Biochemist: The target is a YgjP-like metallopeptidase domain-containing protein from the Parcubacteria group. Its largely helical site mixes aromatic rings with amides and charges. How can an antibody Fv cover the rings while satisfying their polar neighbors?

The target sequence is: MSEIKIILKRVRRSRHLRLSIGADGSVLLTRPFWVSEKAARYFLHTKADWLKAQWQKGRASDDNYFRRGGREDYLRNKEKARALVVPRLDYFNQFYNFKFRRLSIRDQRSRWGSCSRNGGLNFNYRLVFLPPNLADYLIVHELCHLGEFNHSPAFWKLVARTIPDYENRRRLLRKL

The starting Fv is: VH: QVQLQESGPGLVAPSQSLSITCTVSGFSLTKYAVNWVRQPPGKGLEWLGMITQRGEADYNSALKSRLSISKDNSKSQVFLKMNSLHTDDTARYYCARFKKGSMDYWGQGTTLTVSS VL: DIVLTQSPASLSASVGETVTITCRASGNIADFLAWYQQKQGKSPQLLVYYADKLADGVPSRFSGSGSGTQYSLKINSLQPDDFGSYYCQHATPNYQTFGGGTKLEIK

Folding the sequences together gives this model.
Amino acid sequence: MSEIKIILKRVRRSRHLRLSIGADGSVLLTRPFWVSEKAARYFLHTKADWLKAQWQKGRASDDNYFRRGGREDYLRNKEKARALVVPRLDYFNQFYNFKFRRLSIRDQRSRWGSCSRNGGLNFNYRLVFLPPNLADYLIVHELCHLGEFNHSPAFWKLVARTIPDYENRRRLLRKL
Amino acid sequence: QVQLQESGPGLVAPSQSLSITCTVSGFSLTKYAVNWVRQPPGKGLEWLGMITQRGEADYNSALKSRLSISKDNSKSQVFLKMNSLHTDDTARYYCARFKKGSMDYWGQGTTLTVSS
Amino acid sequence: DIVLTQSPASLSASVGETVTITCRASGNIADFLAWYQQKQGKSPQLLVYYADKLADGVPSRFSGSGSGTQYSLKINSLQPDDFGSYYCQHATPNYQTFGGGTKLEIK
């Protein structure tokens, strides 16, 4: 419990207390403007058993990493994720000089990112909670789709130009 | 037209510091990284470091403790500073634009002699 | 860190001959290799990038090839202007390196 981050937030248009677990395992409690912080903390205390059950569910599932979070968690972390992704993308792109039309931070439930045929790059906000070397691999992965759309041998050669150990990083990602 | 031009002091005493300026034209320092490379007389090319479009610097690990690379985007200038000069630092110093993993345009270089 | 070993260190050839210079990497560099020409007293000039792509304005008698750890620069029908030094180069995140060079001299 001493390691668990608890975040209390007032939401102007909210009509109820809402409790959720963020993608990083933090506890987010949102409250209406008229609910005091003291009342919200009491509510949190009464939900201790529910919190324990939710953490155990998240750890037991093969795809549990994407089950955490939600709209409020996404909104809280969207700009932090953008602040991570943009500099790393720009750094790696100096080795490729690909052109892309836009970059978006998304709340995807089944994948870390995507690249559209029109040059749109999309990244899951949950990248911000990964180890830096795994986040880098995922960023380079989507960047290289600008050069090779399919996962061909040519695609993996592009990835290997800046991430030569990409196979090890893929293996580590599957263990999450 | 892409151009890079180095300017430096020419002659410097041992233990002093070097400052070389690379002035670029025909491209933006916000779009391309720039490398520094040196060549001692009669020897090969040695990479010193790179400054990224965002202003972060990568350095040759053997020289990192003595090097500083910075830039001023508005003046189109990249700066190389090297402290604690030795006679082994005598070389021709180049700046070069980084594109697609290679150095596609080079300056003409400026010679630094480190001598008492 | 990747080490590039060029061979030969020097080479003598006549105008009209075909020569090959090699660059061996200490690990797989995934065709991420460039070649440079440096004429005496001049700056290096890019010849080849991505192992086999000619830079703009480079004559087609130059060609790059190779994969993995073994790379070559081939010069067909040597011209008088081709004599000088040749360097291979590889860039990785946080580090870049050159081969030791190959000096091409007129026989």
């Amino acid at each position: 419990m001493s390691e668990i981050k608890i975040i209390l937030k007032r939401v102007r248009r909210s009509r109820h207390l809402r409790l959720s677990i963020g993608a990083d395992g933090s506890v987010l409690l949102t409250r209406p403007f008229w609910v005091s912080e003291k009342a919200a903390r009491y509510f949190l205390h009464t939900k201790a058993d529910w919190l324990k059950a939710q953490w155990q569910k998240g750890r037991a599932s093969d795809d549990n990493y994407f089950r955490r979070g939600g709209r409020e968690d996404y909104l809280r972390n969207k700009e932090k994720a953008r602040a991570l992704v943009v500099p790393r993308l720009d750094y790696f792109n100096q080795f490729y000089n690909f052109k892309f039309r836009r970059l978006s931070i998304r709340d995807q439930r089944s994948r870390w990112g995507s690249c559209s045929r029109n040059g749109g790059l999309n990244f899951n906000y949950r990248l911000v909670f990964l180890p830096p070397n795994l986040a880098d691999y995922l960023i380079v992965h989507e960047l290289c789709h600008l050069g090779e759309f399919n996962h061909s041998p040519a695609f993996w050669k592009l990835v290997a130009r800046t991430i030569p150990d990409y196979e090890n990083r893929r293996r580590l990602l599957r263990k999450l | 037209q892409v151009q890079l031009q180095e300017s430096g002091p020419g002659l410097v005493a041992p233990s002093q510091s070097l400052s070389i300026t690379c002035t670029v034209s025909g491209f933006s320092l916000t779009k391309y990284a720039v490398n520094w490379v040196r060549q001692p007389p009669g020897k090969g090319l040695e990479w010193l470091g790179m400054i990224t479009q965002r202003g972060e610097a990568d350095y040759n690990s053997a020289l990192k403790s003595r090097l500083s690379i910075s830039k001023d985007n508005s003046k189109s200038q990249v700066f190389l500073k090297m402290n604690s000069l030795h006679t082994d630092d005598t070389a021709r110093y180049y700046c070069a634009r980084f594109k697609k993993g290679s150095m596609d345009y080079w300056g003409q270089g400026t010679t630094l002699t480190v001598s008492s | 860190d990747i080490v590039l070993t060029q061979s030969p260190a020097s080479l003598s050839a006549s105008v009209g001959e075909t020569v090959t210079i090699t660059c061996r990497a200490s690990g797989n560099i995934a065709d991420f290799l460039a070649w440079y020409q440096q004429k005496q007293g001049k700056s290096p000039q890019l010849l080849v990038y991505y192992a086999d792509k000619l830079a703009d304005g480079v004559p087609s008698r130059f060609s790059g090839s190779g994969s993995g750890t073994q790379y070559s620069l081939k010069i067909n029908s040597l011209q008088p202007d081709d004599f000088g030094s040749y360097y291979c180069q590889h860039a990785t995140p946080n580090y870049q390196t050159f081969g030791g060079g190959t000096k091409l001299e007129i026989k």

Structural biologist: Every structure and outcome here comes from computation, not measurement. H: and L: mark the antibody's heavy and light chains, unprefixed residues belong to the target, and numbering runs sequentially along each chain. Each mutant is compared with the working design, the best so far.

Biochemist: What does H:R54Y do? H:Arg54 lies against Pro87 and forms a salt bridge with Asp90.

Structural biologist: It ranks far worse, and the mutant cannot be placed reliably on the target. Losing the positive partner for Asp90 is a plausible cause.

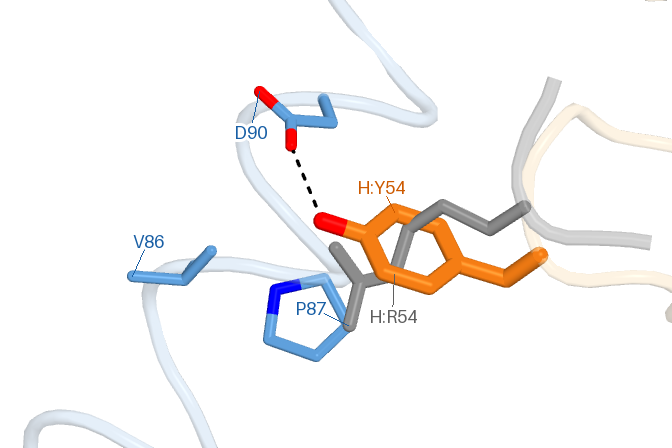
H:R54Y, with the old side chain gray, the new one orange, and target residues Val86, Pro87 and Asp90 blue. Here and below, any dashes link polar atoms that lie close in one sampled model; the description keeps to bonds found in a majority of the models.

Biochemist: And L:F32M, where the ring rests on Phe95 and Arg161?

Structural biologist: That is computed to be favorable and becomes the working design. Methionine keeps both contacts, perhaps fitting more easily because it is flexible. H:Lys100 switches its backbone hydrogen bond from Asn97 to the Gln94 backbone, while H:Gln53 loses its bond to Gln94.

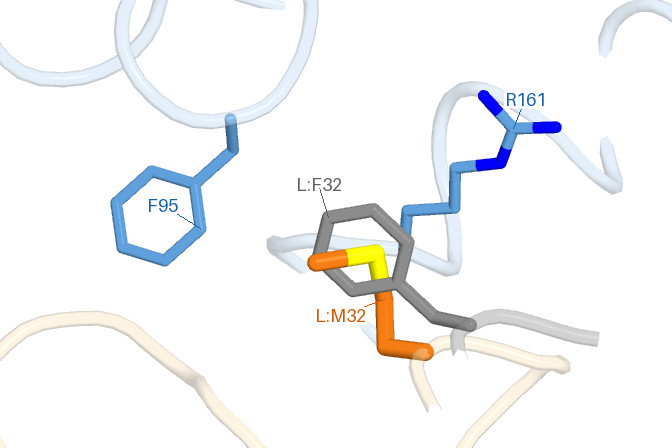
L:F32M beside Phe95 and Arg161.

Biochemist: L:Asn94 hydrogen-bonds to Tyr91 through both backbone and side chain. What about L:N94G?

Structural biologist: It ranks about the same and is not adopted. Glycine retains the backbone bond, suggesting that the side-chain bond adds little.

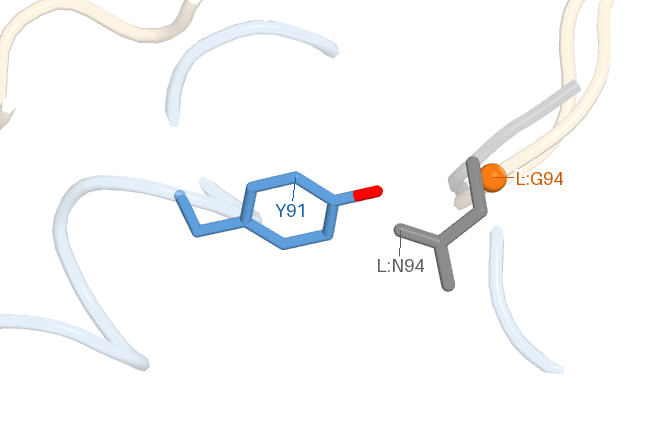
L:N94G next to Tyr91.

Biochemist: How does H:R54Q fare with H:F98Y? The arginine meets Pro87 and Asp90, and the phenylalanine covers Gln94 and Phe95.

Structural biologist: The pair is predicted to destabilize the complex severely, leaving no trustworthy binding geometry. The charge facing Asp90 is removed again, although the added hydroxyl could also contribute.

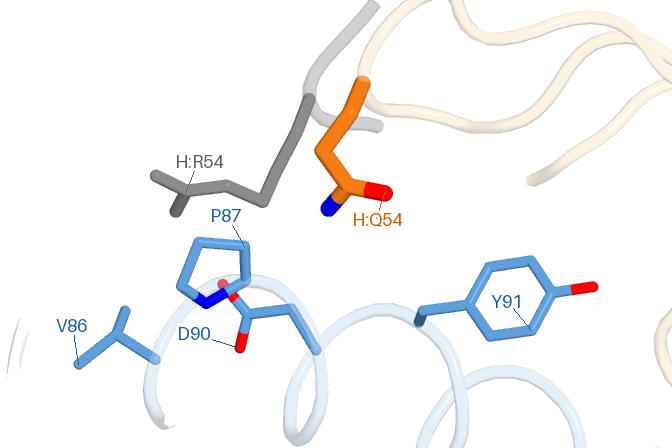
H:R54Q with Val86, Pro87, Asp90 and Tyr91.

Biochemist: H:Lys99 only grazes Gln94 and Asn97. What follows from H:K99N?

Structural biologist: It is predicted to be tolerated, without gain, so lysine stays. Asparagine hydrogen-bonds to Asn97, but that may merely repay the bonds both amides give up with water.

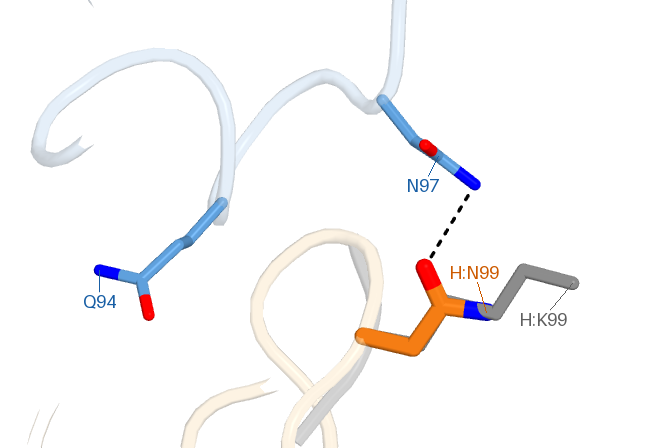
H:K99N near Gln94 and Asn97.

Biochemist: And H:A33P, at an alanine just within reach of Gln94?

Structural biologist: This mutant ranks worse. Proline sits more closely against Gln94, so the contacts alone do not explain the result. Its ring restricts the backbone and removes an amide hydrogen, either of which might matter.

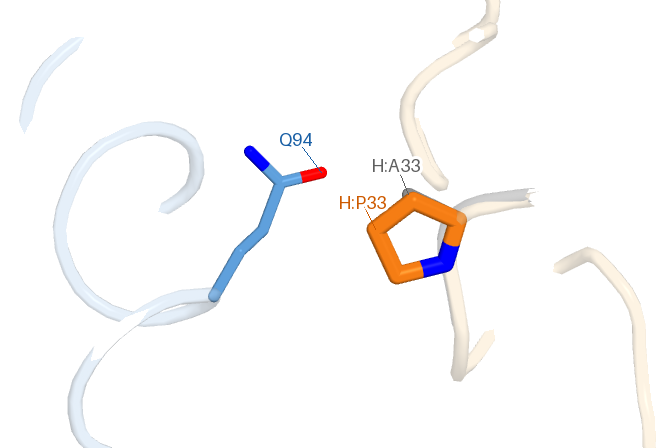
H:A33P beside Gln94.

Biochemist: What about H:T52A with L:A30H? The threonine touches Tyr91 and Gln94, and the alanine touches Ala160.

Structural biologist: Together they are predicted to be advantageous, and both enter the working design. H:Ala52 keeps the Tyr91 contact and L:His30 the Ala160 contact. H:Asp58 now leans on Tyr91, and H:Gln53 trades packing against Gln94 for a backbone hydrogen bond to it. A smaller residue may let this heavy-chain loop settle, but neither replacement can be credited alone.

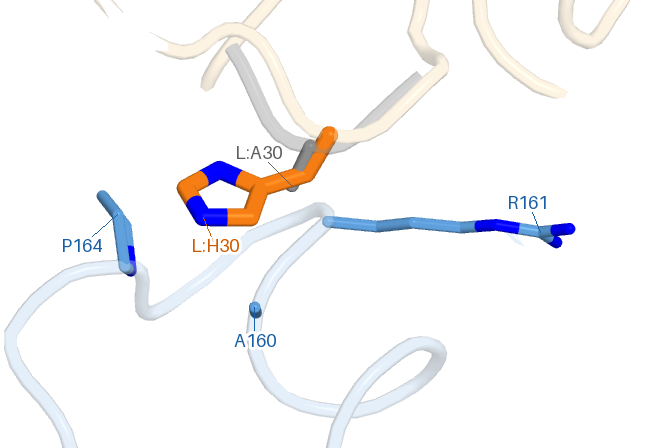
L:A30H with Ala160, Arg161 and Pro164.

Biochemist: L:Asn94 now bonds to Tyr91 only through its backbone. How does L:N94G behave in this setting?

Structural biologist: The ranking is essentially unchanged, and asparagine stays. The bond persists, as expected for one that needs no side chain.

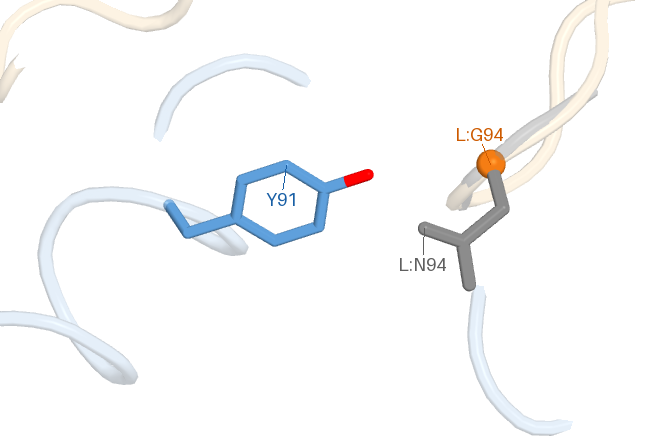
L:N94G alongside Tyr91.

Biochemist: Take H:Y32H with H:G101A. Both original residues brush Gln94, and the glycine also skims Phe95.

Structural biologist: The combination is computed to be unfavorable. H:His32 remains peripheral, while H:Ala101 touches Phe95 and bonds backbone to backbone with Gln94. L:Tyr50 gains a hydrogen bond to the Tyr96 backbone but leaves Arg161. That shift might outweigh the gains, though the responsible replacement is unclear.

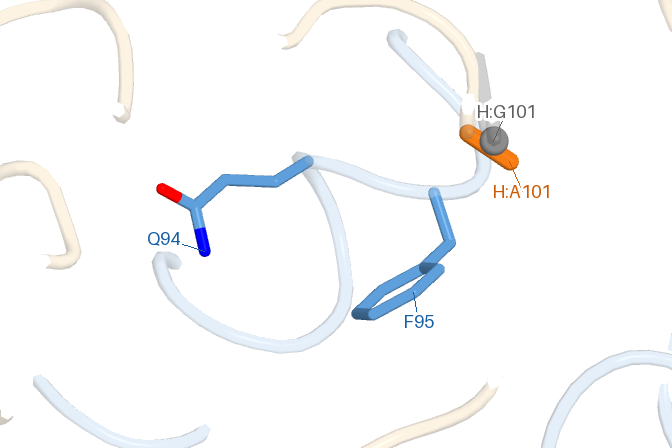
H:G101A near Gln94 and Phe95.

Biochemist: What of H:A52L with L:Y50S? The alanine contacts Tyr91, while the tyrosine lies along Arg161 and hydrogen-bonds to the Phe95 backbone.

Structural biologist: They are predicted to destabilize the complex. Leucine still meets Tyr91, but H:Asp58 stops packing there, and serine hardly reaches Arg161 and loses the Phe95 bond. New contacts elsewhere with Gln94, Asn97 and Arg161 apparently cannot compensate. Crowding by leucine and loss of the tyrosine ring are both possible causes.

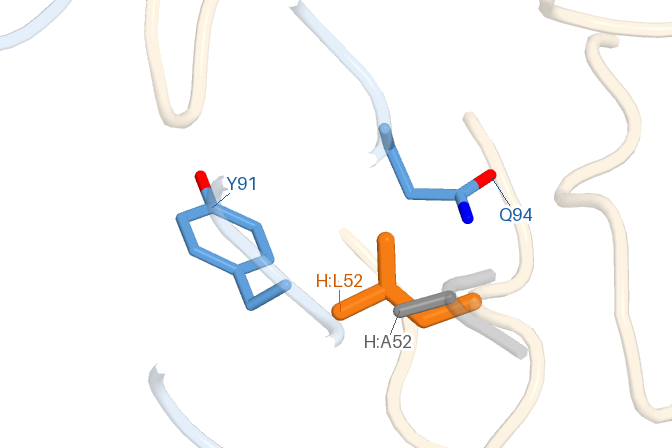
H:A52L with Tyr91 and Gln94.

Biochemist: And H:D58W with H:K100M? The aspartate touches and hydrogen-bonds to Tyr91, and the lysine rests on Asn97 while its backbone bonds to that of Gln94.

Structural biologist: This pair ranks worse. Methionine preserves the lysine's contacts, but tryptophan meets Tyr91 without a hydrogen bond, and L:Asn94 loses its bond there too. H:Met50 gains contact with Tyr91, H:Ala33 bonds to Gln94, and H:Gln53 bonds to the Asp90 backbone instead of Gln94. I suspect that depriving Tyr91 of polar partners is costly, although the lysine's charge is also gone.

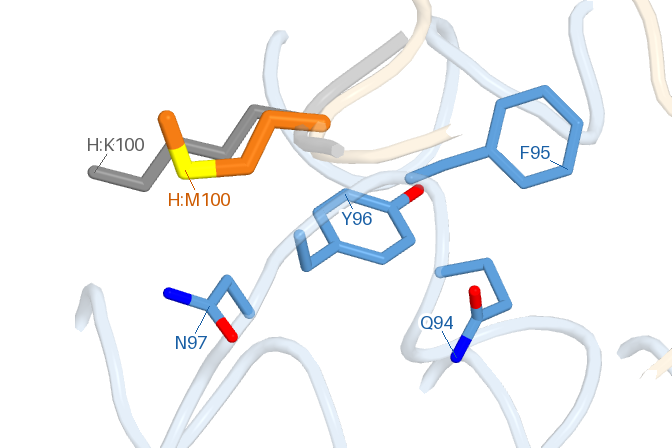
H:K100M among Gln94, Phe95, Tyr96 and Asn97.

Biochemist: Suppose H:Q53P accompanies L:N94G. The glutamine touches and hydrogen-bonds to Asp90, its backbone bonds to Gln94, and the asparagine's backbone bonds to Tyr91.

Structural biologist: That mutant is predicted to stabilize the complex, and both replacements carry forward. H:Pro53 gives up those bonds and nestles against Gln94, while L:Gly94 keeps its bond. The backbones of H:Lys31 and H:Ala33 now hydrogen-bond to Gln94, and H:Met50 reaches Tyr91. Since L:N94G alone is neutral in the same background, proline probably drives the gain, perhaps by organizing the loops around Gln94.

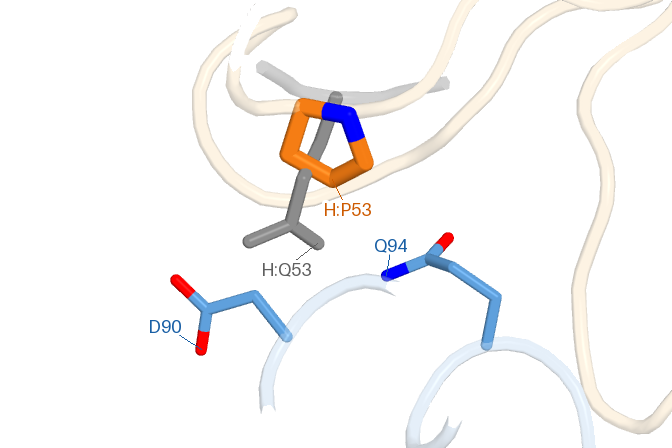
H:Q53P beside Asp90 and Gln94.

Biochemist: How about L:A91I with L:P93S? The alanine scarcely meets Phe95, and the proline sits among Tyr91, Phe92, Phe95 and Thr162.

Structural biologist: It is computed to be strongly unfavorable. Isoleucine presses on Phe95, and serine keeps the proline's neighbors while bonding to the Thr162 backbone. The light chain also gains contacts with Lys157 and Arg161, but Gln94 loses hydrogen bonds with H:Lys31 and H:Gly101 and packing from H:Ala33. Reshaping this light-chain loop may therefore disturb the heavy chain's fit.

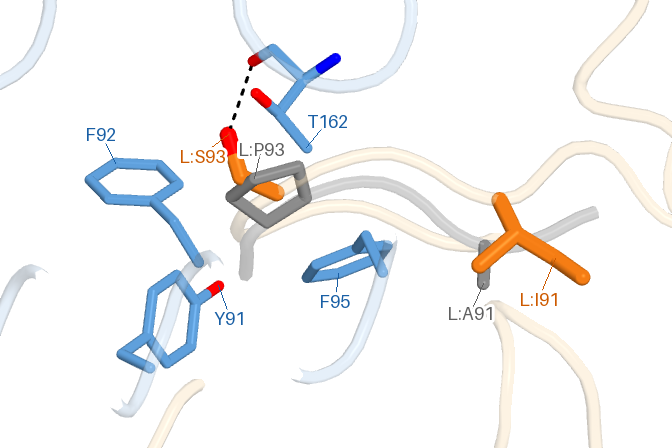
L:P93S and L:A91I with Tyr91, Phe92, Phe95 and Thr162.

Biochemist: What happens with H:F98M, where the ring covers Gln94 and Phe95?

Structural biologist: The replacement is computed to be neutral, so phenylalanine remains. Methionine covers the same residues, suggesting that nonpolar bulk matters more than aromaticity.

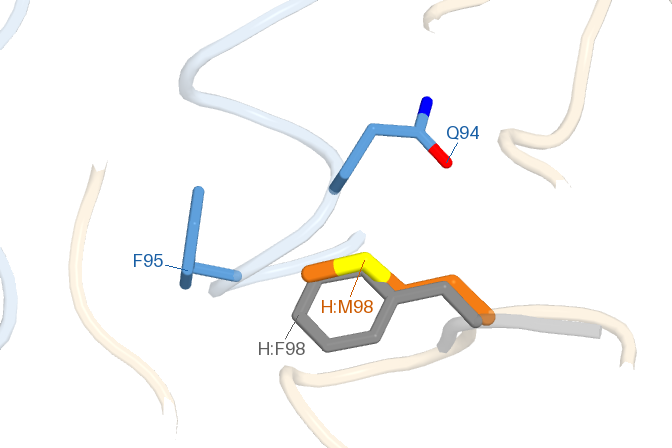
H:F98M against Gln94 and Phe95.

Biochemist: And H:F98R with L:P93I? That changes the same ring, plus the proline touching Tyr91, Phe92, Phe95 and Thr162.

Structural biologist: The pair is predicted to be highly damaging, and no dependable arrangement of the complex emerges. Burying a charge beside Phe95 or putting a branched side chain into the aromatic cluster could each be responsible.

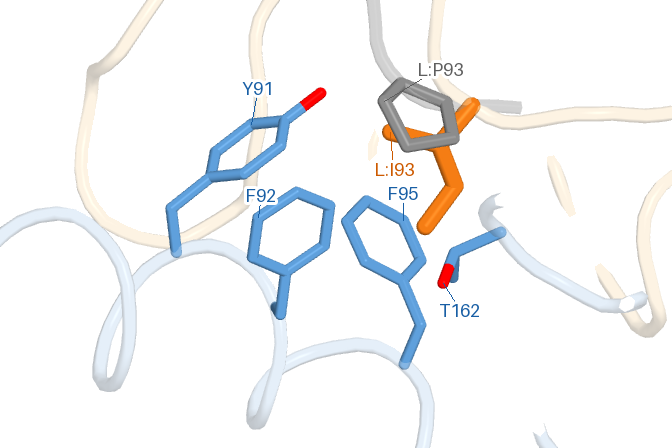
L:P93I amid Tyr91, Phe92, Phe95 and Thr162.

Biochemist: What about H:A33R with L:Y50D? The alanine touches Gln94 and bonds to it through its backbone, and the tyrosine engages Arg161 and the Phe95 backbone.

Structural biologist: It ranks far worse, with a placement too uncertain for reading contacts. Arginine may be too large for the space by Gln94, and aspartate probably lacks the tyrosine's reach, but their effects cannot be separated.

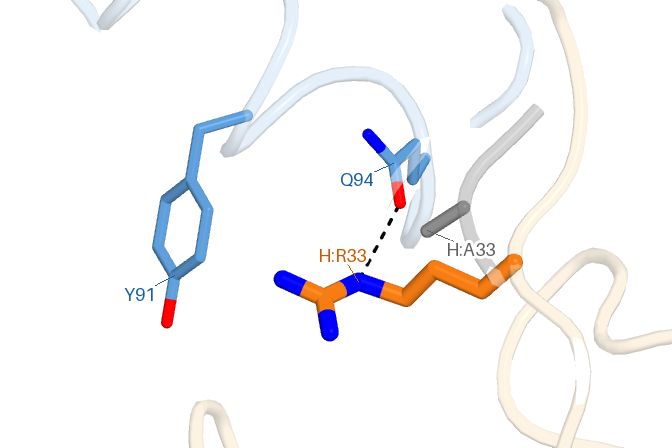
H:A33R near Tyr91 and Gln94.

Biochemist: Which design comes out best overall?

Structural biologist: The one carrying H:T52A, H:Q53P, L:A30H, L:F32M and L:N94G. It ranks far better than the start, and its interface is predicted with confidence.

Its sequence is: VH: QVQLQESGPGLVAPSQSLSITCTVSGFSLTKYAVNWVRQPPGKGLEWLGMIAPRGEADYNSALKSRLSISKDNSKSQVFLKMNSLHTDDTARYYCARFKKGSMDYWGQGTTLTVSS VL: DIVLTQSPASLSASVGETVTITCRASGNIHDMLAWYQQKQGKSPQLLVYYADKLADGVPSRFSGSGSGTQYSLKINSLQPDDFGSYYCQHATPGYQTFGGGTKLEIK

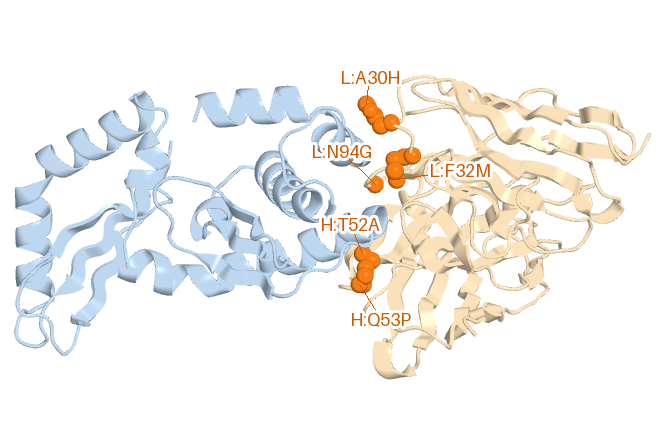
The whole final complex, with the target pale blue, the binder pale orange, and side chains that differ from the start as orange spheres.

Biochemist: So what does this target want from a binder?

Structural biologist: The predictions favor nonpolar cover for its aromatic patch, with hydrogen bonds around the edges. L:Pro93 sits against Tyr91, Phe92 and Phe95, while H:Met50 and the small H:Ala52 flank Tyr91. Phe95 is also covered by L:Met32 and by H:Phe98, where methionine serves about equally well.

For Gln94, they favor backbone hydrogen bonds from H:Lys31, H:Ala33, H:Lys100 and H:Gly101, with H:Pro53 alongside. Tyr91 takes polar partners from H:Asp58 and the L:Gly94 backbone, and L:Tyr50 offers a ring to Arg161 and a hydroxyl to the Phe95 backbone. At the rim, L:His30 touches Ala160 and Pro164, and salt bridges pair H:Arg54 with Asp90, H:Glu56 with Arg88, and L:Asp31 with Lys157, though the mutants probe only the first bridge.

The predictions argue against removing the charge of H:Arg54 or replacing H:Ala33 with proline. Less certainly, because these replacements come in pairs, they discourage adding bulk at H:Ala33, H:Ala52, H:Asp58 or H:Gly101, putting a charge at H:Phe98, shortening L:Tyr50, or replacing L:Pro93. An added local contact is not enough to improve the predicted complex, so judge each replacement by how both chains fit around Tyr91, Gln94 and Phe95.